Mutating a nanobody against Mytilus KCTD1_15

The surface this nanobody covers on KCTD1_15, a protein from Mytilus, consists mainly of a helical stretch, where hydrophobic side chains sit among lysines and glutamates, and a neighbouring loop carrying two prolines and a tyrosine.

Target sequence: MESRKRRFVDTSDEEIEQKRLKMSAEKTIKQNIAAATIFREYLKVKKMDPGFEQYDTLKLDEVLGHFYMDVRKADGNSYKTNSLQCLRYLLNRYLKAPPYNKKIFIVNDESFRVSRENFKAAMAELKRMGLGDVQHYPSIDEADRRKNVYLNICITKYSIWTSK

Starting nanobody (VHH, 121 residues): QVQLQESGGGLVQPGGSLRLSCAASGRISNPLSSSWFRQAPGKEREFVAVAYVIFNKTFYADSVQGRFTVSRDDAKNTVYLQMNSLKPEDTAVYYCAITALTRSGRPYTYWGQGTQVTVSS

Predicted complex (target, then binder):
């Protein structure tokens, strides 16, 4: 008896969900690494240690503060405000994810006050240049943070990708 | 439950080489990354290297960049760390870790038991 492959198979609802979860996880990793690559390239250009995953909090805060002021898109143009914010959130997600598992929140932690103030100044400058986006990010709560809703908005709406 | 086991540690002279292996006792579904950590006496565990499955990208701690190479053999569920030009400050217990996607879509990390590497004259 010879079994033939079928043109139409019976994929279960569970199998469909598992495939979606895998694709979502792969996309998340790609985005995290893309953001980290931008920051690592910046560090190399500035002749700094590119291993920012090993920086202590004080060093990371100082360097991030300069990064927000210095970074441009791959074509040399300024980011829009929401794209720069997405880049910042993706860097935080990269550091919190395996294998690094950092216990940090660069957006709100007191230890990141200097870079946060520099970020606010960078955003104000982008708005003065007409690069502001008037869309509101939803308030982050525990449910939204677990689902990464804020970062999903970033992914679907704003470009932060390098040219490569 | 899947167990990770490191091997290949030992005593080596400065400038020498070692190759660490990390084998899984069973199948790990949907691996995302494989990594190495180390812990020296009196210090916190620190990141050494990672190999991401979906990109074939590797990253290293600055202290080992250019001297260490992480690799994977997915057919054997094995992770390797080639360590060259070893220094006394590389002395530590080395841990393998594999992060995989659970059925709920959350990452889970399997840890090995560790293998001692000692770099001494």

Numbering runs sequentially along each chain, without an antibody scheme. At the start, the binder's CDRs lie along the target from E14 to I33, while framework and CDR residues share the target's P98, P99 and Y100 loop. All structures and effects on binding here come from computation, not experiment. Each round mutates the best design so far, the incumbent, and is compared with it.

1. Y52H changes a CDR2 tyrosine that rests on target I29 and I33. With histidine present, the binder's hold is predicted to loosen sharply, so the starting design stays. No reliable binding pose emerges. The smaller, more polar ring probably covers those isoleucines poorly.

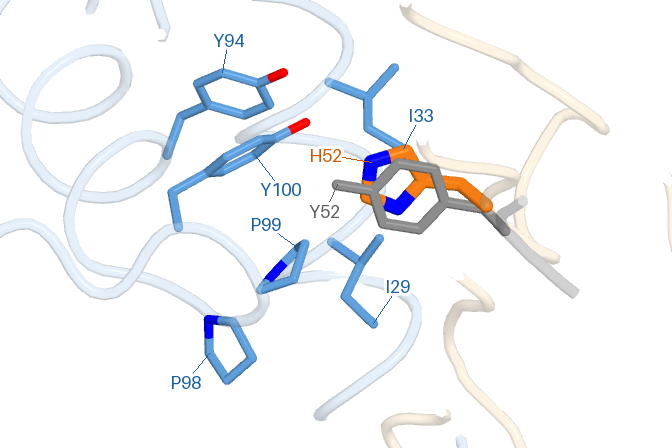
Y52H near target I29, I33 and Y94, with the old side chain gray, the new one orange and target residues blue. Only one of the repeated predictions is pictured each time, with dashes for its possible hydrogen bonds; the description keeps to bonds found in a majority of the models.

2. L32E replaces a CDR1 leucine that touches target I29. Predicted binding drops steeply, and the mutation is discarded. The binder cannot be placed with confidence, plausibly because a carboxylate gives up water beside an isoleucine and gets no partner in return.

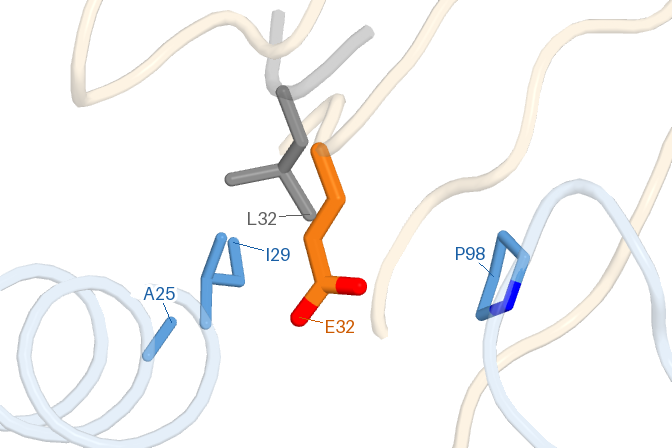
L32E with target A25, I29 and P98.

3. Y52L puts leucine where tyrosine meets target I29 and I33. This variant's modelled affinity is far lower than the incumbent's, and tyrosine stays. There is no dependable pose to inspect, but hydrophobicity alone seems insufficient: the ring's reach, flat shape or hydroxyl may matter.

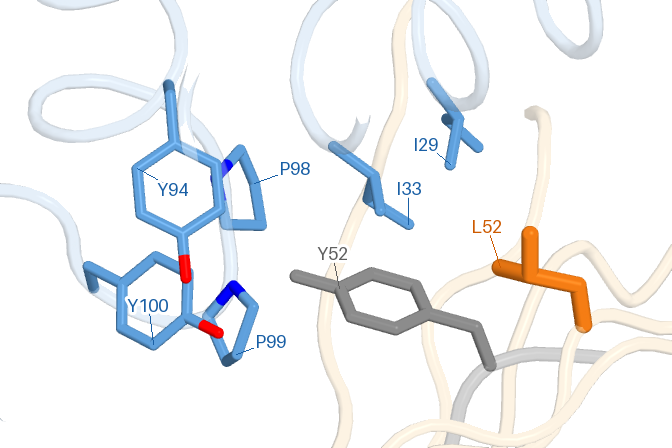
Y52L with target I29, I33, Y94 and the P98 to Y100 loop.

4. N30I alters a CDR1 asparagine that only grazes target K22. Provided isoleucine is there, the hold is expected to loosen, so it is not kept. The new side chain does pack against K22, so the contacts do not explain the loss. Perhaps a polar residue better suits the surroundings of a lysine.

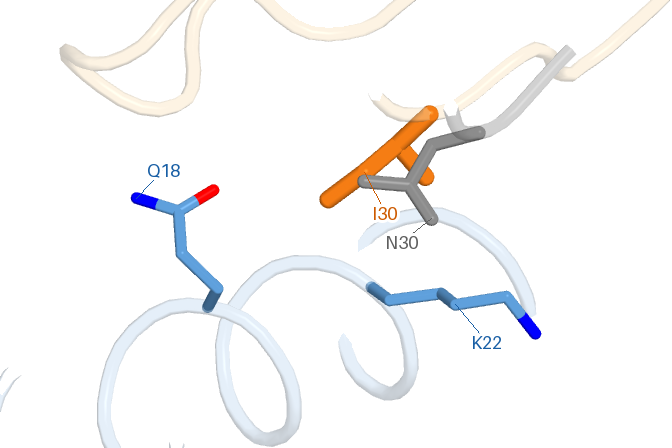
N30I beside target Q18 and K22.

5. Y52K swaps the ring lying on target I29 and I33 for a flexible, positive side chain. Computed binding falls a long way, and the incumbent stands. No convincing pose results. Lysine has the length, but likely offers too little flat surface and brings charge to a greasy patch.

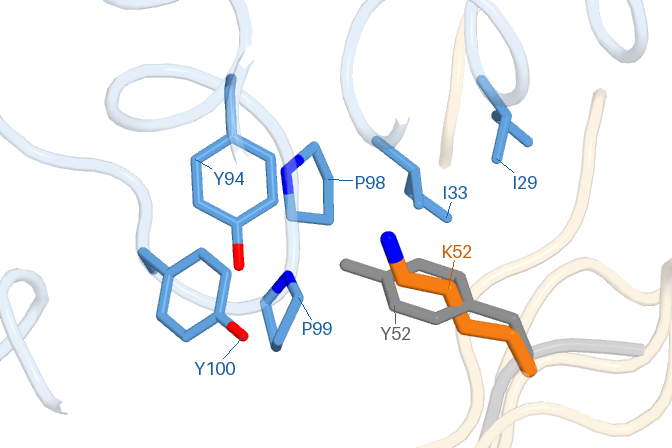
Y52K laid onto the earlier design's pose, near target I29, I33 and Y94.

6. R103I removes a CDR3 arginine that makes a salt bridge with target E14 and a backbone hydrogen bond to target Q18. The variant's predicted affinity is lower, and it is dropped. The backbone bond survives, but the salt bridge goes and binder L101 leaves target L21. Losing the charge pair is the likely cost.

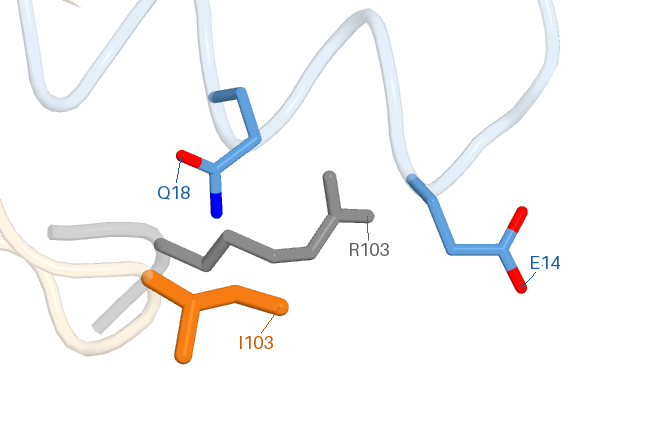
R103I with target E14 and Q18.

7. R103V puts a smaller branched residue in place of the same arginine, the partner of target E14 and Q18. With valine present, the modelled hold loosens, so arginine remains. The backbone bond again persists without the salt bridge, and a new backbone hydrogen bond between binder F47 and target Q54 does not compensate. Both replacements suggest that the charge is useful here.

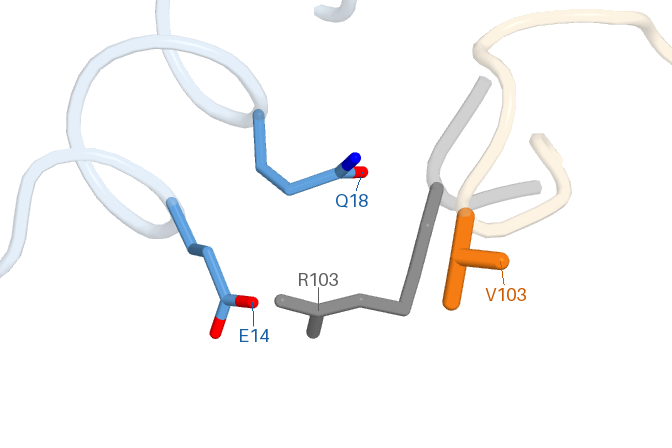
R103V with target E14 and Q18.

8. Y52E places an acid where tyrosine covers target I29 and I33. Binding is predicted to drop heavily, leaving the incumbent unchanged. The variant finds no trustworthy pose. Since both charges fare badly, the trouble probably lies in losing the tyrosine, whatever the sign of its replacement.

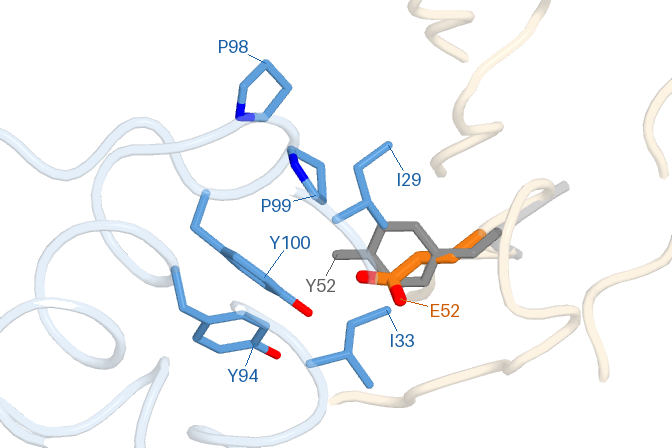
Y52E laid onto the earlier design's pose, near target I29, I33 and Y94.

9. F55I, G105L and Y108E arrive together. In CDR2, F55 contacts target I29, K30 and I33; in CDR3, G105 brushes target L21 and Y108 has no lasting target contact. The variant's computed affinity is higher, and it becomes the incumbent. I55 keeps I29 and K30, L105 packs against L21, and E108 still has no steady partner. Binder N30 now packs against and hydrogen-bonds to target K22, and binder Y52 reaches target P99. Meanwhile, binder I54 leaves target I29, binder L101 leaves target A25, and binder R103 loses its backbone bond to target Q18. Leucine filling space beside L21 is an appealing explanation, but no single mutation can be credited.

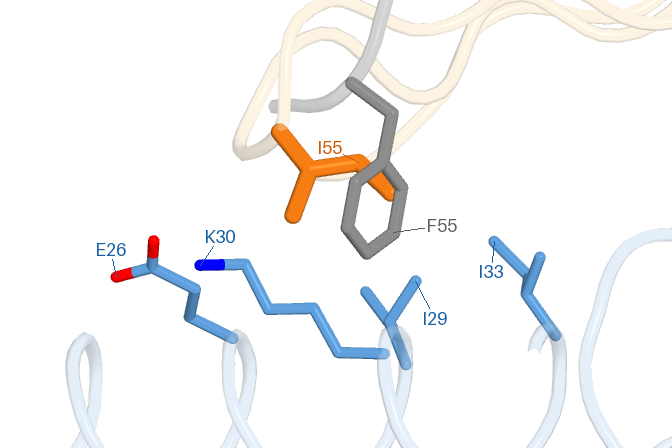
F55I with target E26, I29, K30 and I33.

10. T99S trims a methyl group from a CDR3 threonine touching target P98. Provided serine is present, the predicted hold stays about the same, and the incumbent is retained. Serine still meets P98, as binder P107 now does, while binder N30 and L101 lose their packing against target K22. The methyl seems dispensable, or these changes cancel.

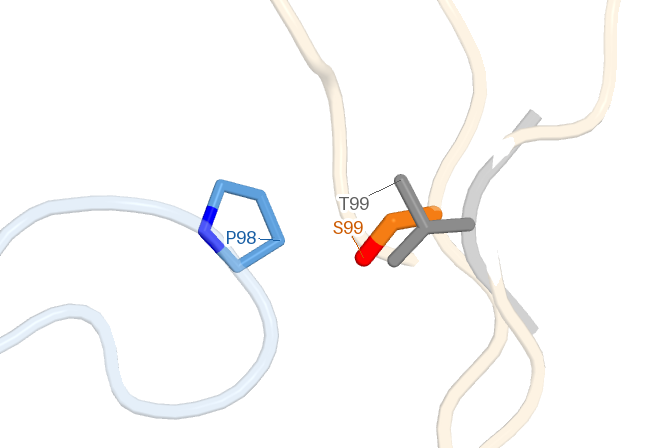
T99S beside target P98.

11. Y52S, I55Y and F59I all change CDR2, where Y52 touches target I29, I33 and P99, I55 touches target I29 and K30, and F59 touches target I33. Given all three, modelled binding drops sharply, and none is kept. No credible pose remains. Earlier rounds make the loss of Y52 a suspect, though the other mutations may contribute.

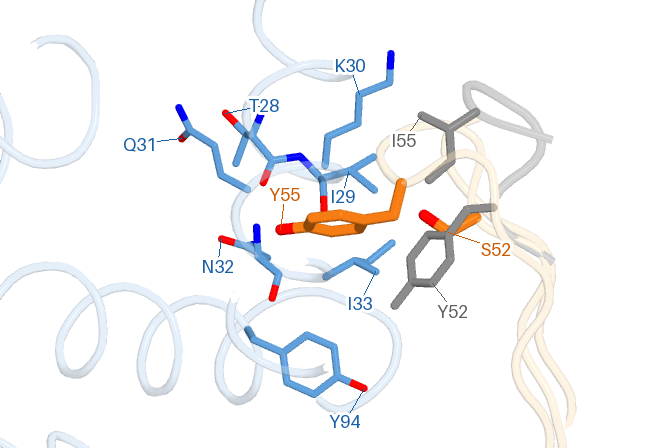
I55Y and Y52S laid onto the earlier design's pose, near target I29, K30, I33 and Y94.

12. Y52H is tried on the current incumbent, whose tyrosine contacts target I29, I33 and P99. The variant's predicted affinity is lower, so tyrosine stays. The pose shifts and histidine retains only I33. Binder S35 and V50 leave target P99, and binder I55 leaves target I29, while binder F37, F47 and I54 pick up target Y100, Q54 and K30, respectively. The smaller ring apparently cannot span helix and loop.

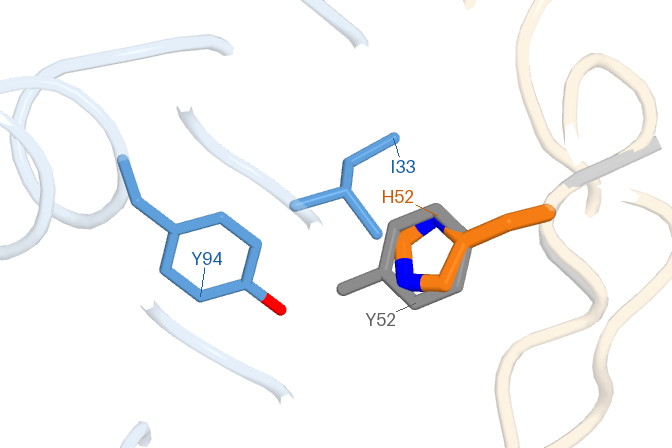
Y52H with target I33 and Y94, the old binder laid onto the new pose.

13. S35N lengthens a CDR1 serine that sits against target P99. With asparagine present, the hold is predicted to tighten, giving a new incumbent. N35 hydrogen-bonds to target Y100 and the pose shifts: binder Y52 gains hydrogen bonds to target R40 and Y94, and binder F47 trades target Y100 for G51. Binder F37 and V50 come off P99. The longer amide may favor a seating whose polar bonds outweigh the lost packing.

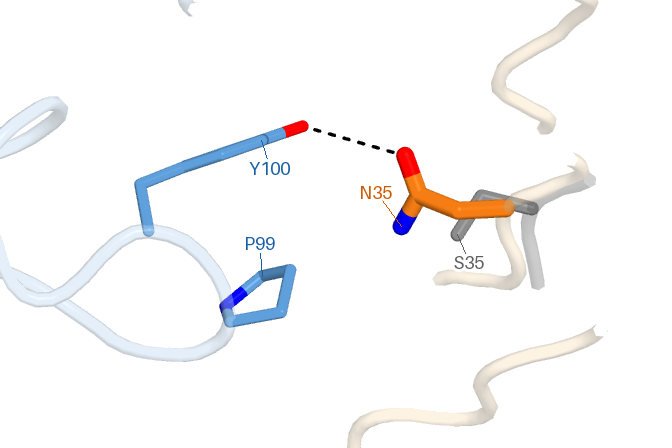
S35N with target P99 and Y100, the old binder laid onto the new pose.

14. Y52H now replaces a tyrosine that packs against target I33 and Y94 and hydrogen-bonds to target R40 and Y94. Computed binding drops, and the incumbent stands. Histidine preserves the packing but not the hydrogen bonds, and binder F47 gains contact with target Q54. This suggests that the tyrosine hydroxyl matters in this pose, reaching partners that histidine cannot.

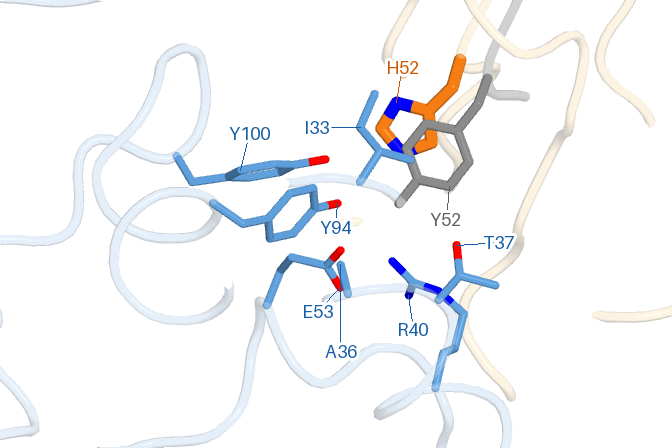
Y52H with target I33, T37, R40, Y94 and Y100.

15. T109A shortens a CDR3 threonine lying against target P99. The variant's expected affinity is higher, and it takes over as incumbent. Alanine touches the same proline, so the contacts leave the gain unexplained. A small nonpolar group may simply fit the ring better than one carrying a hydroxyl.

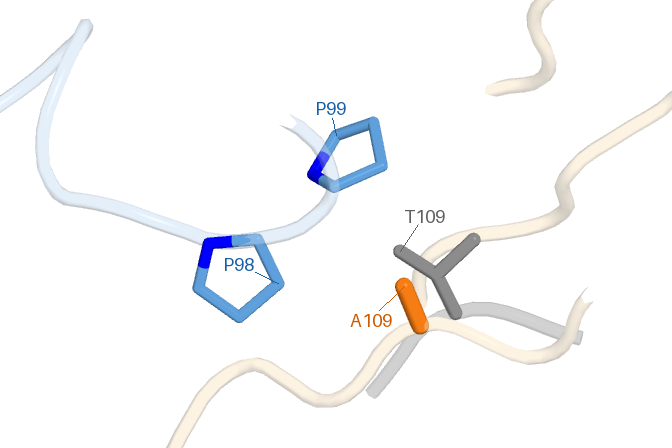
T109A with target P98 and P99.

16. V50I, I54Y and F59L alter CDR2 together. V50 skims target R40 and Y100, I54 rests on target E26 and K30, and F59 lies on target T37 and R40. With these present, the modelled hold loosens greatly, and the set is rejected. The binder has no reliable placement. Crowding at positions 50 and 54 or loss of the ring at 59 could be responsible, but the effects cannot be separated.

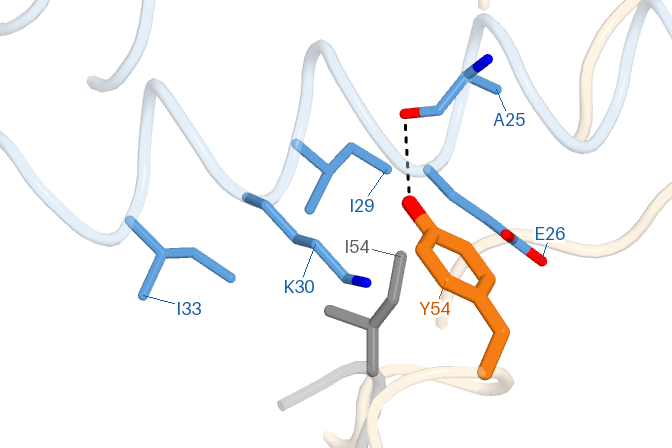
I54Y with target A25, E26, I29, K30 and I33.

The best design overall comes from round 15. It carries S35N, F55I, G105L, Y108E and T109A, has a confidently modelled interface, and is predicted to bind far better than the start.

Final sequence: QVQLQESGGGLVQPGGSLRLSCAASGRISNPLSSNWFRQAPGKEREFVAVAYVIINKTFYADSVQGRFTVSRDDAKNTVYLQMNSLKPEDTAVYYCAITALTRSLRPEAYWGQGTQVTVSS

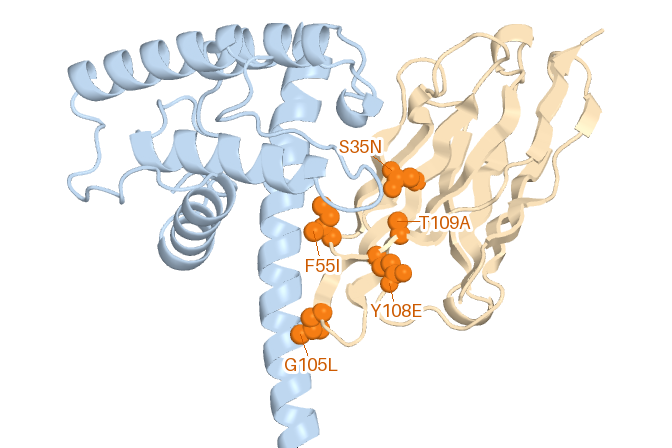
The whole final complex, with the target pale blue, the binder pale orange and side chains that differ from the start as orange spheres.

So what does this target want? The predictions most clearly favor tyrosine at binder position 52, with its ring against target I33 and Y94 and hydrogen bonds to target R40 and Y94. Along the helical stretch they favor aliphatic side chains: binder L32 and L101 on target I29, binder I54 and I55 around target K30, and binder L105 on target L21 and K22, although I55 and L105 are introduced only as a set with E108. Binder F59 adds a ring against target T37 and R40.

At the target loop, the predictions favor an amide at binder position 35 to bond with Y100, and small residues against the prolines: alanine at binder 109, and threonine or serine at binder 99. They also prefer binder N30, which bonds to target K22, and binder R103 over the branched hydrophobic alternatives tried, even though the final model retains only the arginine's backbone bond to target Q18.

The changes to avoid, on these predictions, are replacing binder Y52, putting charge against target I29 and I33, and assuming that an added hydrophobic contact must help. Both attempts to remodel several CDR2 positions at once also fare badly.